Scientist: The target is the PIN domain of Toxin 1 from Planctomycetota. Its sequence is: MILLDTNILLRYANTADPMFAVVDAAINALHNTGEQLSIVPQTIYEFWAVATRPVSANGLGLSVVECQTQVARIRRLCLFLNDLPTLFGEWESLVGTFQCHGRVAYDARLVAAMRTYGLTRILTFNTADFVRYPGLVVLDPASIIAPPSLGATP

The starting design is a 67-residue minibinder: MLTEEEKREKRRRLHAKFAEAAQVFVDANSAVERSGRPPTPEQRKILDSAGRATKKYYRLWKEALAE

Structure prediction before any mutation:
């Protein structure tokens, strides 16, 4: 099972963006191997905030109705994993252990959510943001669509 | 008229071109986003060319899959 980061959802919702092609190909490749995709409330909240923001402010300019349609499409593709009561405790441990400052604390919250479900695999364009977490498998869409090397498997 | 083997090879070649363009585009975009600054003229040139190549080879690869 693989968690989708917010930037994957945003690129997938914007079909005019060349990154849509990368995300679409990566998702199809993962489905062809039988992988289950997942999302958490944080990725939906962040998606909504950016998707409904004006294009002039680096959003997608979606209306509320258009954004509701996109969230419904995303929820048909992904298993929704709601926040568990242990999330805050996992987050407190992570930010202390890994010295998370500023906005990095939001990435740590996402990793905390993954830990409450025993998830270790995340698909994101921001791979450097997650390398500090040992045992986390950080998957880049471009690497997912790359031709396999002989004898190499993820 | 292509054989099934020739169709598979065409699909592999177009997919490889797509994956190569996508890697350049993703890396360039990630570098700009991590900087927190607008792209330089040099970075803009890379983003524009790799983005066009990514869209082009995605389309050609998808068309080859439908053959």
């Amino acid at each position: 099972m693989i968690l989708l980061d917010t930037n994957i959802l945003l690129r997938y919702a914007n079909t005019a963006d060349p990154m849509f092609a990368v995300v679409d190909a990566a998702i199809n490749a993962l489905h062809n191997t039988g992988e289950q995709l997942s999302i958490v409330p944080q990725t939906i909240y962040e998606f909504w905030a950016v998707a409904t923001r004006p294009v002039s402010a680096n959003g997608l300019g979606l209306s509320v109705v258009e954004c509701q349609t996109q969230v419904a499409r995303i929820r048909r593709l992904c298993l929704f994993l709601n926040d568990l009561p242990t999330l805050f405790g996992e987050w407190e441990s992570l930010v202390g252990t890994f010295q998370c400052h500023g906005r990095v604390a939001y990435d740590a919250r996402l990793v905390a959510a993954m830990r409450t479900y025993g998830l270790t695999r995340i698909l994101t364009f921001n791979t450097a943001d997650f390398v500090r977490y040992p045992g986390l498998v950080v998957l880049d869409p471009a690497s997912i669509i790359a031709p396999p090397s002989l004898g190499a498997t993820p | 008229m292509l054989t099934e083997e020739e169709k598979r090879e065409k699909r592999r070649r177009l997919h490889a071109k797509f994956a190569e363009a996508a890697q350049v585009f993703v890396d360039a975009n990630s570098a700009v986003e991590r900087s927190g600054r607008p792209p330089t003229p040099e970075q803009r040139k890379i983003l524009d060319s790799a983005g066009r190549a990514t869209k082009k080879y995605y389309r050609l690869w998808k068309e080859a899959l439908a053959e």

What site does it cover?

Colleague: A largely nonpolar surface of helices and loops, including target Pro18, Met19, Ala21, Val22, Ala25, Phe125, Ala142 and Ile145, along with the charged Arg11 and Asp24. The binder's first helix supplies most of the contacts, and its second adds the rest. Every structure and binding effect here is computed rather than measured.

Scientist: What does Val26Gly do in the binder's first helix?

Colleague: Computed binding goes down sharply. Val26 nestles among target Met19, Val22, Phe125 and Ala142, whereas the glycine variant cannot be placed reliably on the target. Removing the side chain probably empties a hydrophobic pocket, and glycine may also loosen the helix.

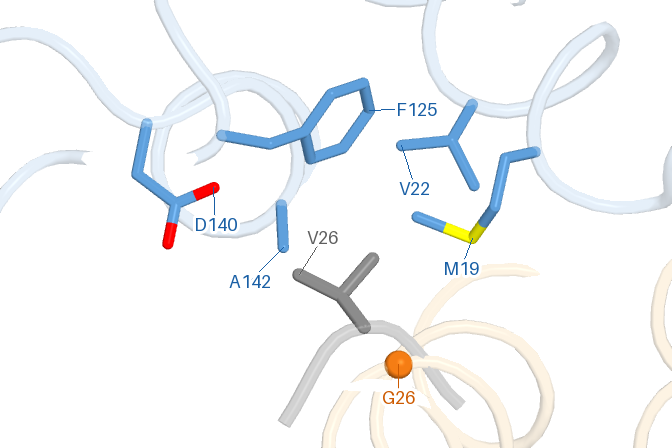
Val26Gly, with the old side chain in gray, the new residue in orange, and target Met19, Val22, Phe125 and Ala142 in blue. Throughout, dashed lines are the polar contacts of just the one model drawn; the discussion ignores those that don't recur across predictions.

Scientist: And Gly51Tyr, in the second helix?

Colleague: It comes out far behind the starting design in the prediction. Gly51 only grazes target Pro18, and with tyrosine no convincing complex emerges. There may be too little room for a ring here.

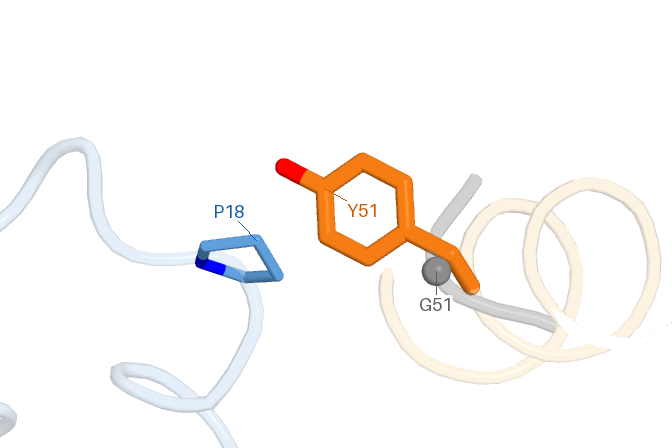
Gly51Tyr beside target Pro18.

Scientist: What about Phe25His, in the first helix?

Colleague: That is expected to hurt. Both rings rest against target Pro18 and Met19, but the variant loses the packing of binder Val26 on Met19 and binder Lys55 on Pro18. The smaller, more polar histidine seems a poorer match for this greasy patch.

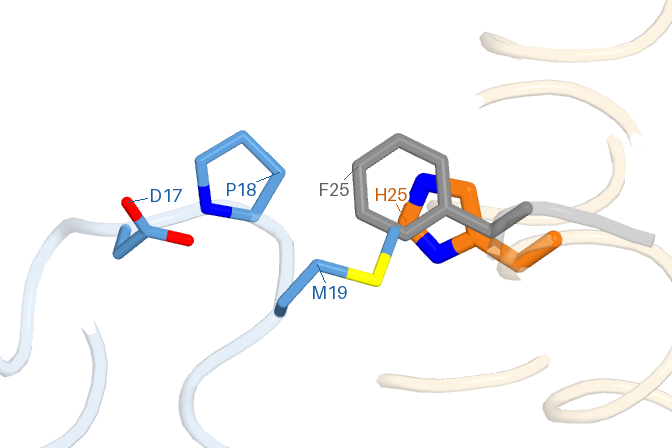
Phe25His with target Asp17, Pro18 and Met19.

Scientist: How does Val26Leu fare?

Colleague: The calculation strongly disfavors it. Valine's fit against target Met19, Val22, Phe125 and Ala142 gives way to an uncertain placement of the binder. Leucine is hydrophobic too, so this result and the glycine one suggest a pocket that selects for size and shape.

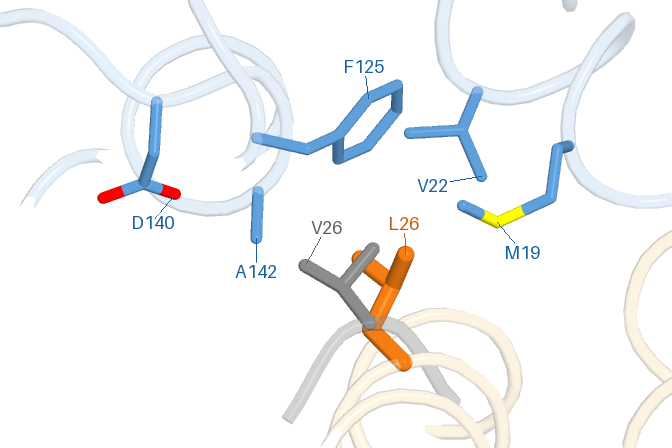
Val26Leu among target Met19, Val22, Phe125 and Ala142.

Scientist: What happens with Lys62Tyr, in the second helix?

Colleague: The modelled interaction gets much weaker. Lys62 brushes target Asp24 and Asn28, while tyrosine makes no lasting contact. Losing a positive charge near Asp24 may matter, but such light contacts don't explain so large a drop.

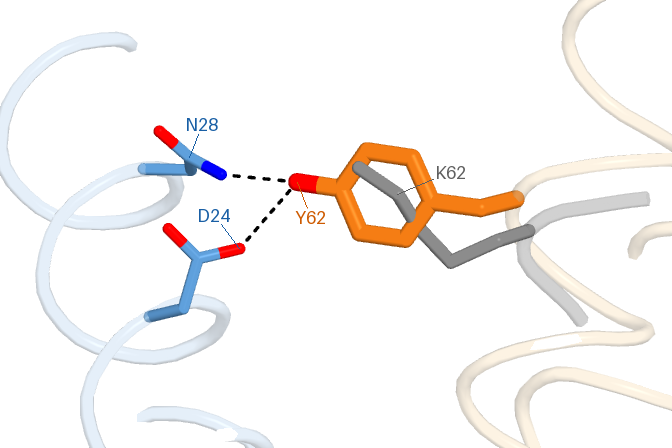
Lys62Tyr near target Asp24 and Asn28.

Scientist: And His15Phe, in the first helix?

Colleague: Computed binding is about unchanged. Histidine hydrogen-bonds to the backbone of target Ile145, and phenylalanine leans on that residue instead. Binder Tyr58 gains packing on target Phe20, while binder Trp61 loses it on target Ala25. The trades appear to cancel, and the starting sequence remains the working design.

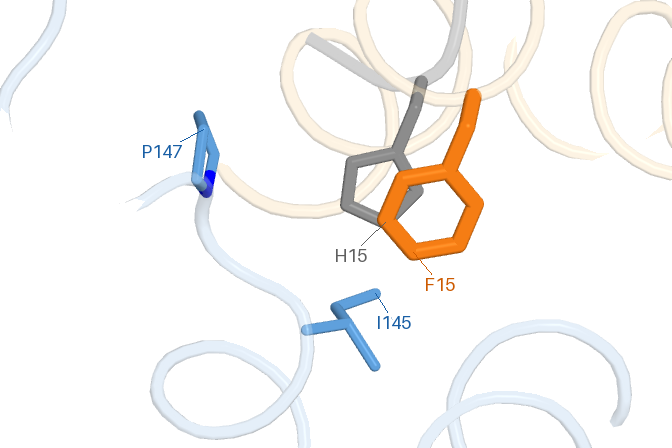
His15Phe with target Ile145 and Pro147.

Scientist: What does His15Tyr give?

Colleague: Computed binding goes up. Tyrosine keeps the hydrogen bond to the backbone of target Ile145 and also packs against Ile145 and Pro154. Binder Ala19 picks up target Pro147, though Trp61 again leaves target Ala25. A ring bearing a hydroxyl probably combines what histidine and phenylalanine each offer separately. This variant becomes the working design.

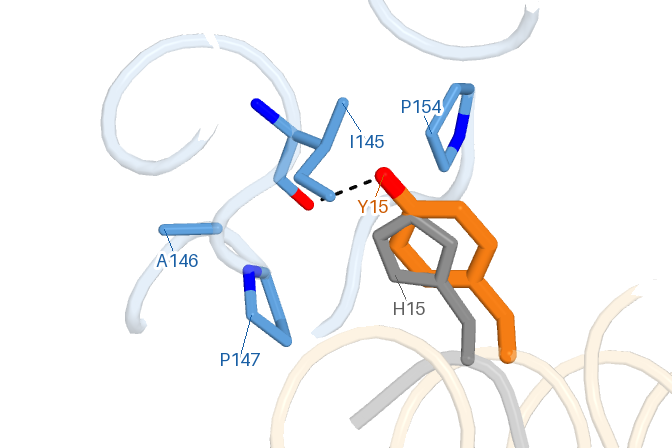
His15Tyr with target Ile145, Ala146, Pro147 and Pro154.

Scientist: On that background, what about Phe18Trp, a helical turn along?

Colleague: It is expected to hurt badly. Phe18 lies against target Ala21, Ala25 and Ile145, bridging a helix and the target's C-terminal region. With tryptophan, the prediction finds no dependable bound arrangement, perhaps because the larger ring holds the surfaces apart.

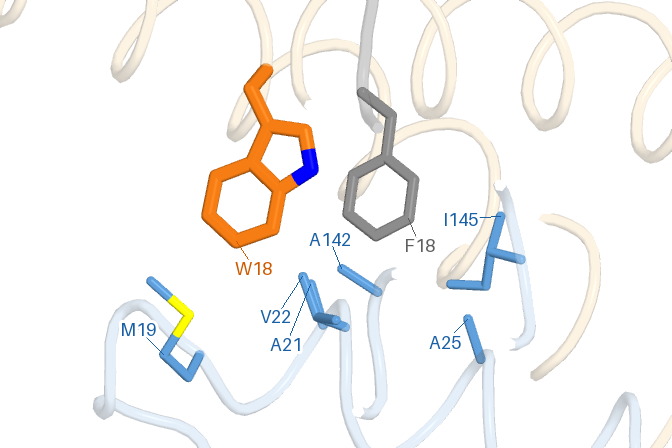
Phe18Trp amid target residues including Ala21, Val22, Ala25 and Ile145.

Scientist: And Gln23Arg, also in the first helix?

Colleague: The modelled interaction gets stronger. In the working design, Gln23 only skims target Ala142. Arginine packs against that alanine, forms a salt bridge with target Asp140 and hydrogen-bonds to target Ser143. Its reach and positive charge plausibly outweigh the loss of binder Thr54's packing on target Pro18. The working design now carries both Tyr15 and Arg23.

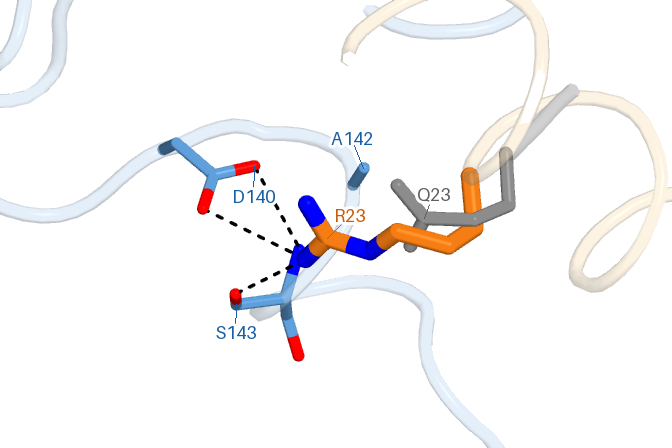
Gln23Arg with target Asp140, Ala142 and Ser143.

Scientist: What follows from Arg44Gln, in the second helix?

Colleague: The prediction puts it about level with the working design. Neither side chain keeps in contact with the target, which likely explains why this charge is dispensable. The change is not carried forward.

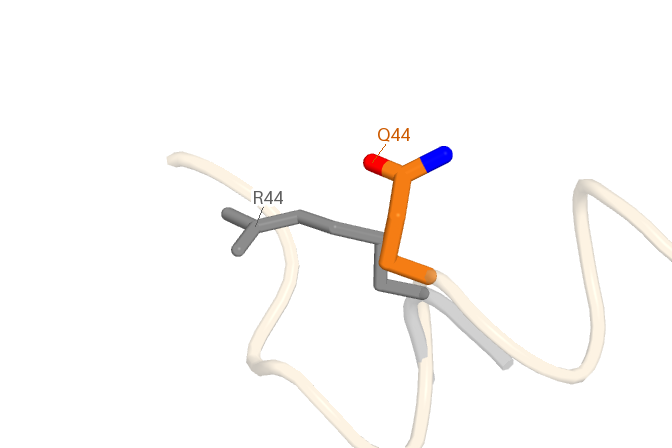
Arg44Gln, with no target residue near enough to show.

Scientist: How about Lys55Trp, further along that helix?

Colleague: Computed binding holds roughly steady. In the working design, Lys55 hydrogen-bonds to the backbone of target Ala16, whereas tryptophan spreads over target Asp17, Pro18 and Ala21. Binder Lys62 gains a salt bridge to target Asp24, but Arg23 loses its bond to target Ser143, Val26 its packing on target Val22, and Tyr58 its packing on target Phe20. Gains seem to offset losses, and Lys55 stays.

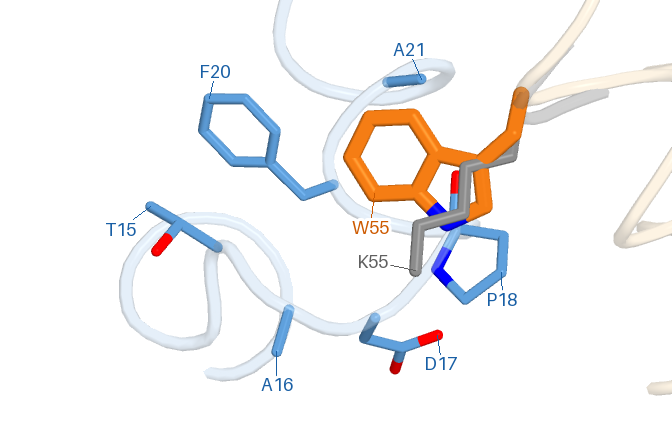
Lys55Trp near target residues including Ala16, Asp17, Pro18 and Ala21.

Scientist: What does Phe25His do now that Tyr15 and Arg23 are present?

Colleague: It again comes out behind in the prediction. Histidine still meets target Pro18 and Met19, but the hydrogen bonds from Arg23 to target Ser143 and from Lys55 to target Ala16 disappear, as does Val26's packing on target Val22. The same outcome on both backgrounds suggests this patch prefers the more hydrophobic ring.

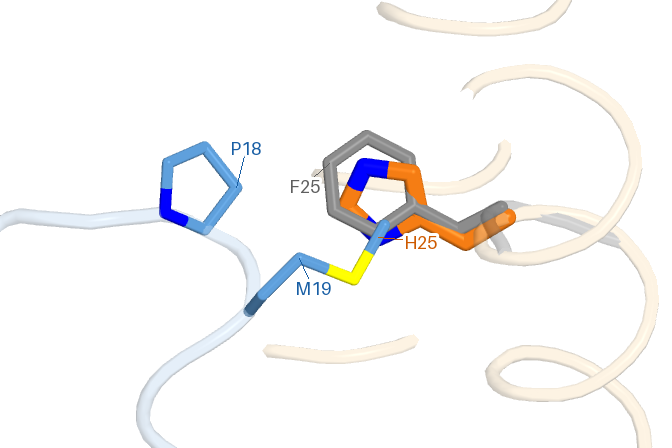
Phe25His beside target Pro18 and Met19.

Scientist: And Tyr58Gln, in the second helix?

Colleague: Computed binding goes far down. Tyr58 covers target Phe20 and Ala21 and hydrogen-bonds to Asp24. Glutamine engages only Ala21, through packing and a backbone hydrogen bond, and the same contacts elsewhere vanish as in the preceding variant. A flexible amide apparently cannot replace a broad ring with a polar tip.

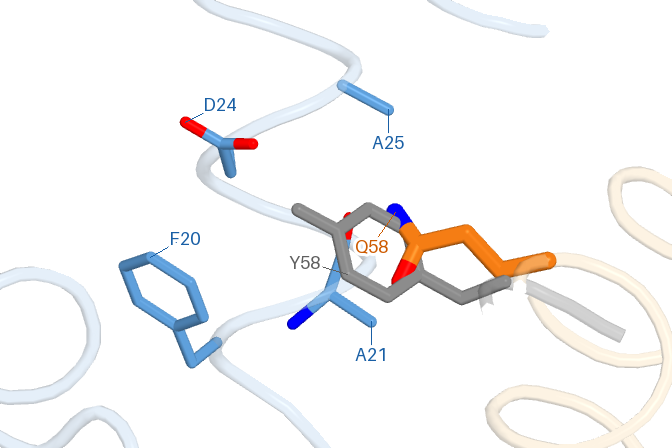
Tyr58Gln with target Phe20, Ala21, Asp24 and Ala25.

Scientist: Where does Gly51Ala land?

Colleague: The calculation has no real preference, so glycine stays. Both residues just graze target Pro18. Binder Val26 swaps packing on target Val22 for Asp140, and the hydrogen bonds to target Ser143 and Ala16 drop out. Those losses cost little here, so they probably don't explain the Phe25His or Tyr58Gln outcomes alone. Position 51 seems to have room for a methyl group, though not for tyrosine.

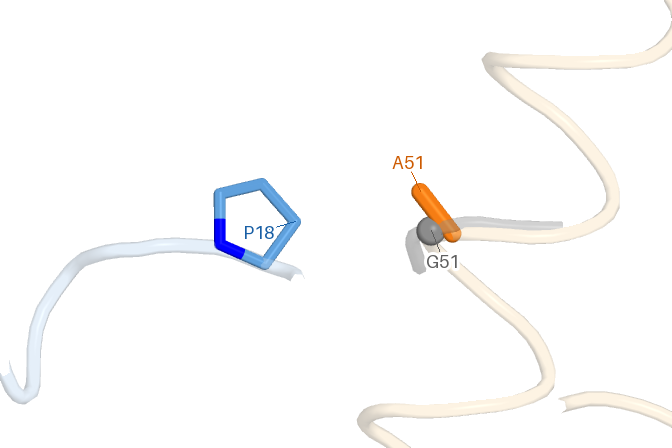
Gly51Ala beside target Pro18.

Scientist: Back in the first helix, what about Tyr15Leu?

Colleague: The modelled interaction gets weaker. Leucine cannot make tyrosine's hydrogen bond to the backbone of target Ile145, and it only brushes Ile145 and Pro147. Binder Ala19 and Trp61 gain packing on target Ala146 and Ala25, respectively, while Arg23 and Tyr58 lose it on target Ala142 and Phe20. Histidine offers the bond, phenylalanine the packing and tyrosine both, so leucine probably trails because it supplies neither well.

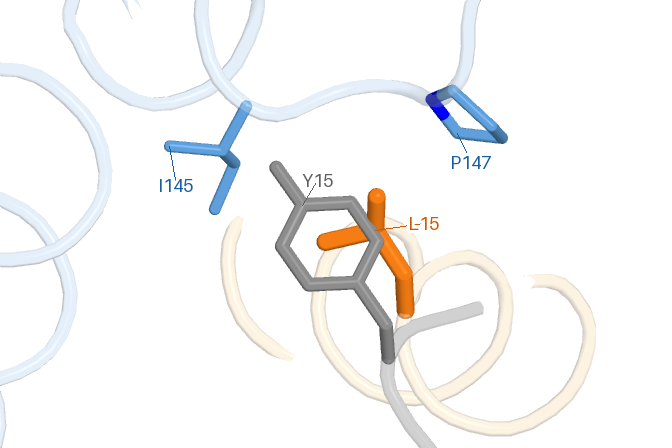
Tyr15Leu with target Ile145 and Pro147.

Scientist: What is the effect of Phe18Tyr?

Colleague: It is heavily disfavored by the calculation. Phenylalanine sits against target Ala21, Ala25 and Ile145, yet adding just a hydroxyl leaves the binder without a trustworthy placement. Together with the tryptophan result, that suggests a snug nonpolar space with little tolerance for extra bulk or polarity.

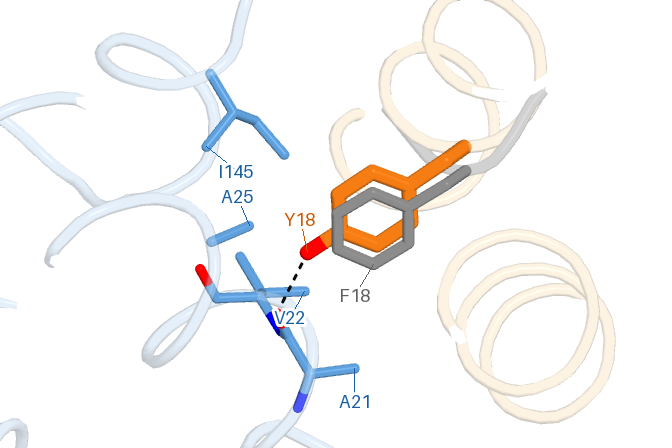
Phe18Tyr among target Ala21, Val22, Ala25 and Ile145.

Scientist: And Arg34Gln, toward the end of the first helix?

Colleague: It is expected to make little difference, and Arg34 stays. Either residue makes only glancing contact with target Ala128, suggesting a peripheral position. The contacts of binder Val26, Lys55 and Tyr58 with target Val22, Ala16 and Phe20, respectively, are lost without evident cost.

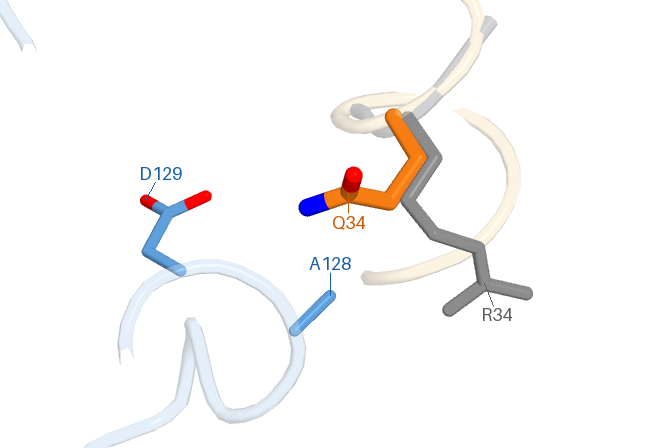
Arg34Gln near target Ala128 and Asp129.

Scientist: How does Arg23Asp compare?

Colleague: It comes out far behind in the prediction. Arginine's salt bridge to target Asp140, packing on Ala142 and hydrogen bond to Ser143 all go, and aspartate finds no stable contact in their place. It is probably too short, and Asp140 may repel its negative charge.

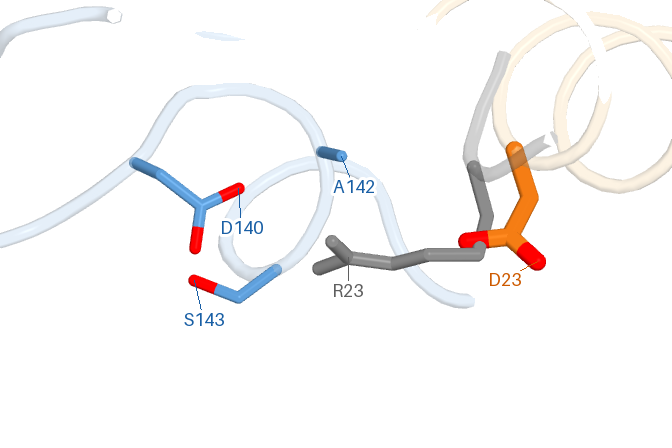
Arg23Asp with target Asp140, Ala142 and Ser143.

Scientist: Which design is best overall?

Colleague: The one carrying His15Tyr and Gln23Arg. Its computed binding is far above the starting design's, and its interface is predicted with confidence. Its sequence is: MLTEEEKREKRRRLYAKFAEAARVFVDANSAVERSGRPPTPEQRKILDSAGRATKKYYRLWKEALAE

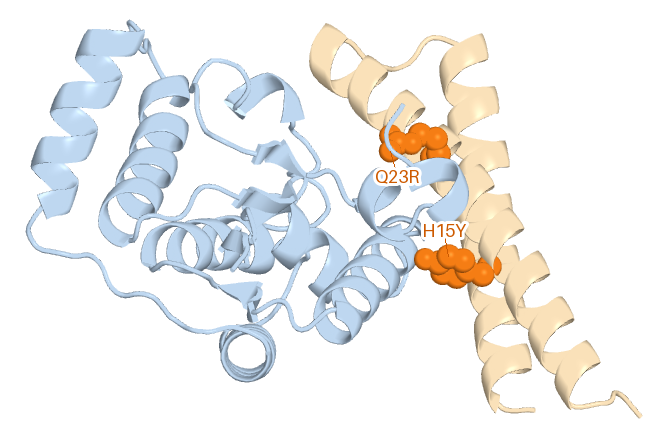
The whole final complex, with the target in pale blue, the binder in pale orange, and the changed side chains Tyr15 and Arg23 as orange spheres.

Scientist: So what does this target want from a binder?

Colleague: The predictions favor a closely fitted hydrophobic center: binder Phe18 against target Ala21, Ala25 and Ile145, binder Phe25 over target Pro18 and Met19, and the compact Val26 in its pocket. Around it, they favor side chains that both pack and make polar bonds: Tyr15 at target Ile145, Tyr58 across target Phe20, Ala21 and Asp24, and the long, positive Arg23 at target Asp140. Binder Glu33 also pairs with target Arg11, though no variant tests it.

They disfavor shrinking or enlarging Val26, extra bulk at 18, a large ring at 51, a more polar ring at 25, and a negative charge at 23. The same goes for giving up the ring at 15 or 58, or replacing Lys62 with tyrosine. Glutamine at 34 or 44, alanine at 51 and tryptophan at 55 are tolerated, but bring no predicted gain.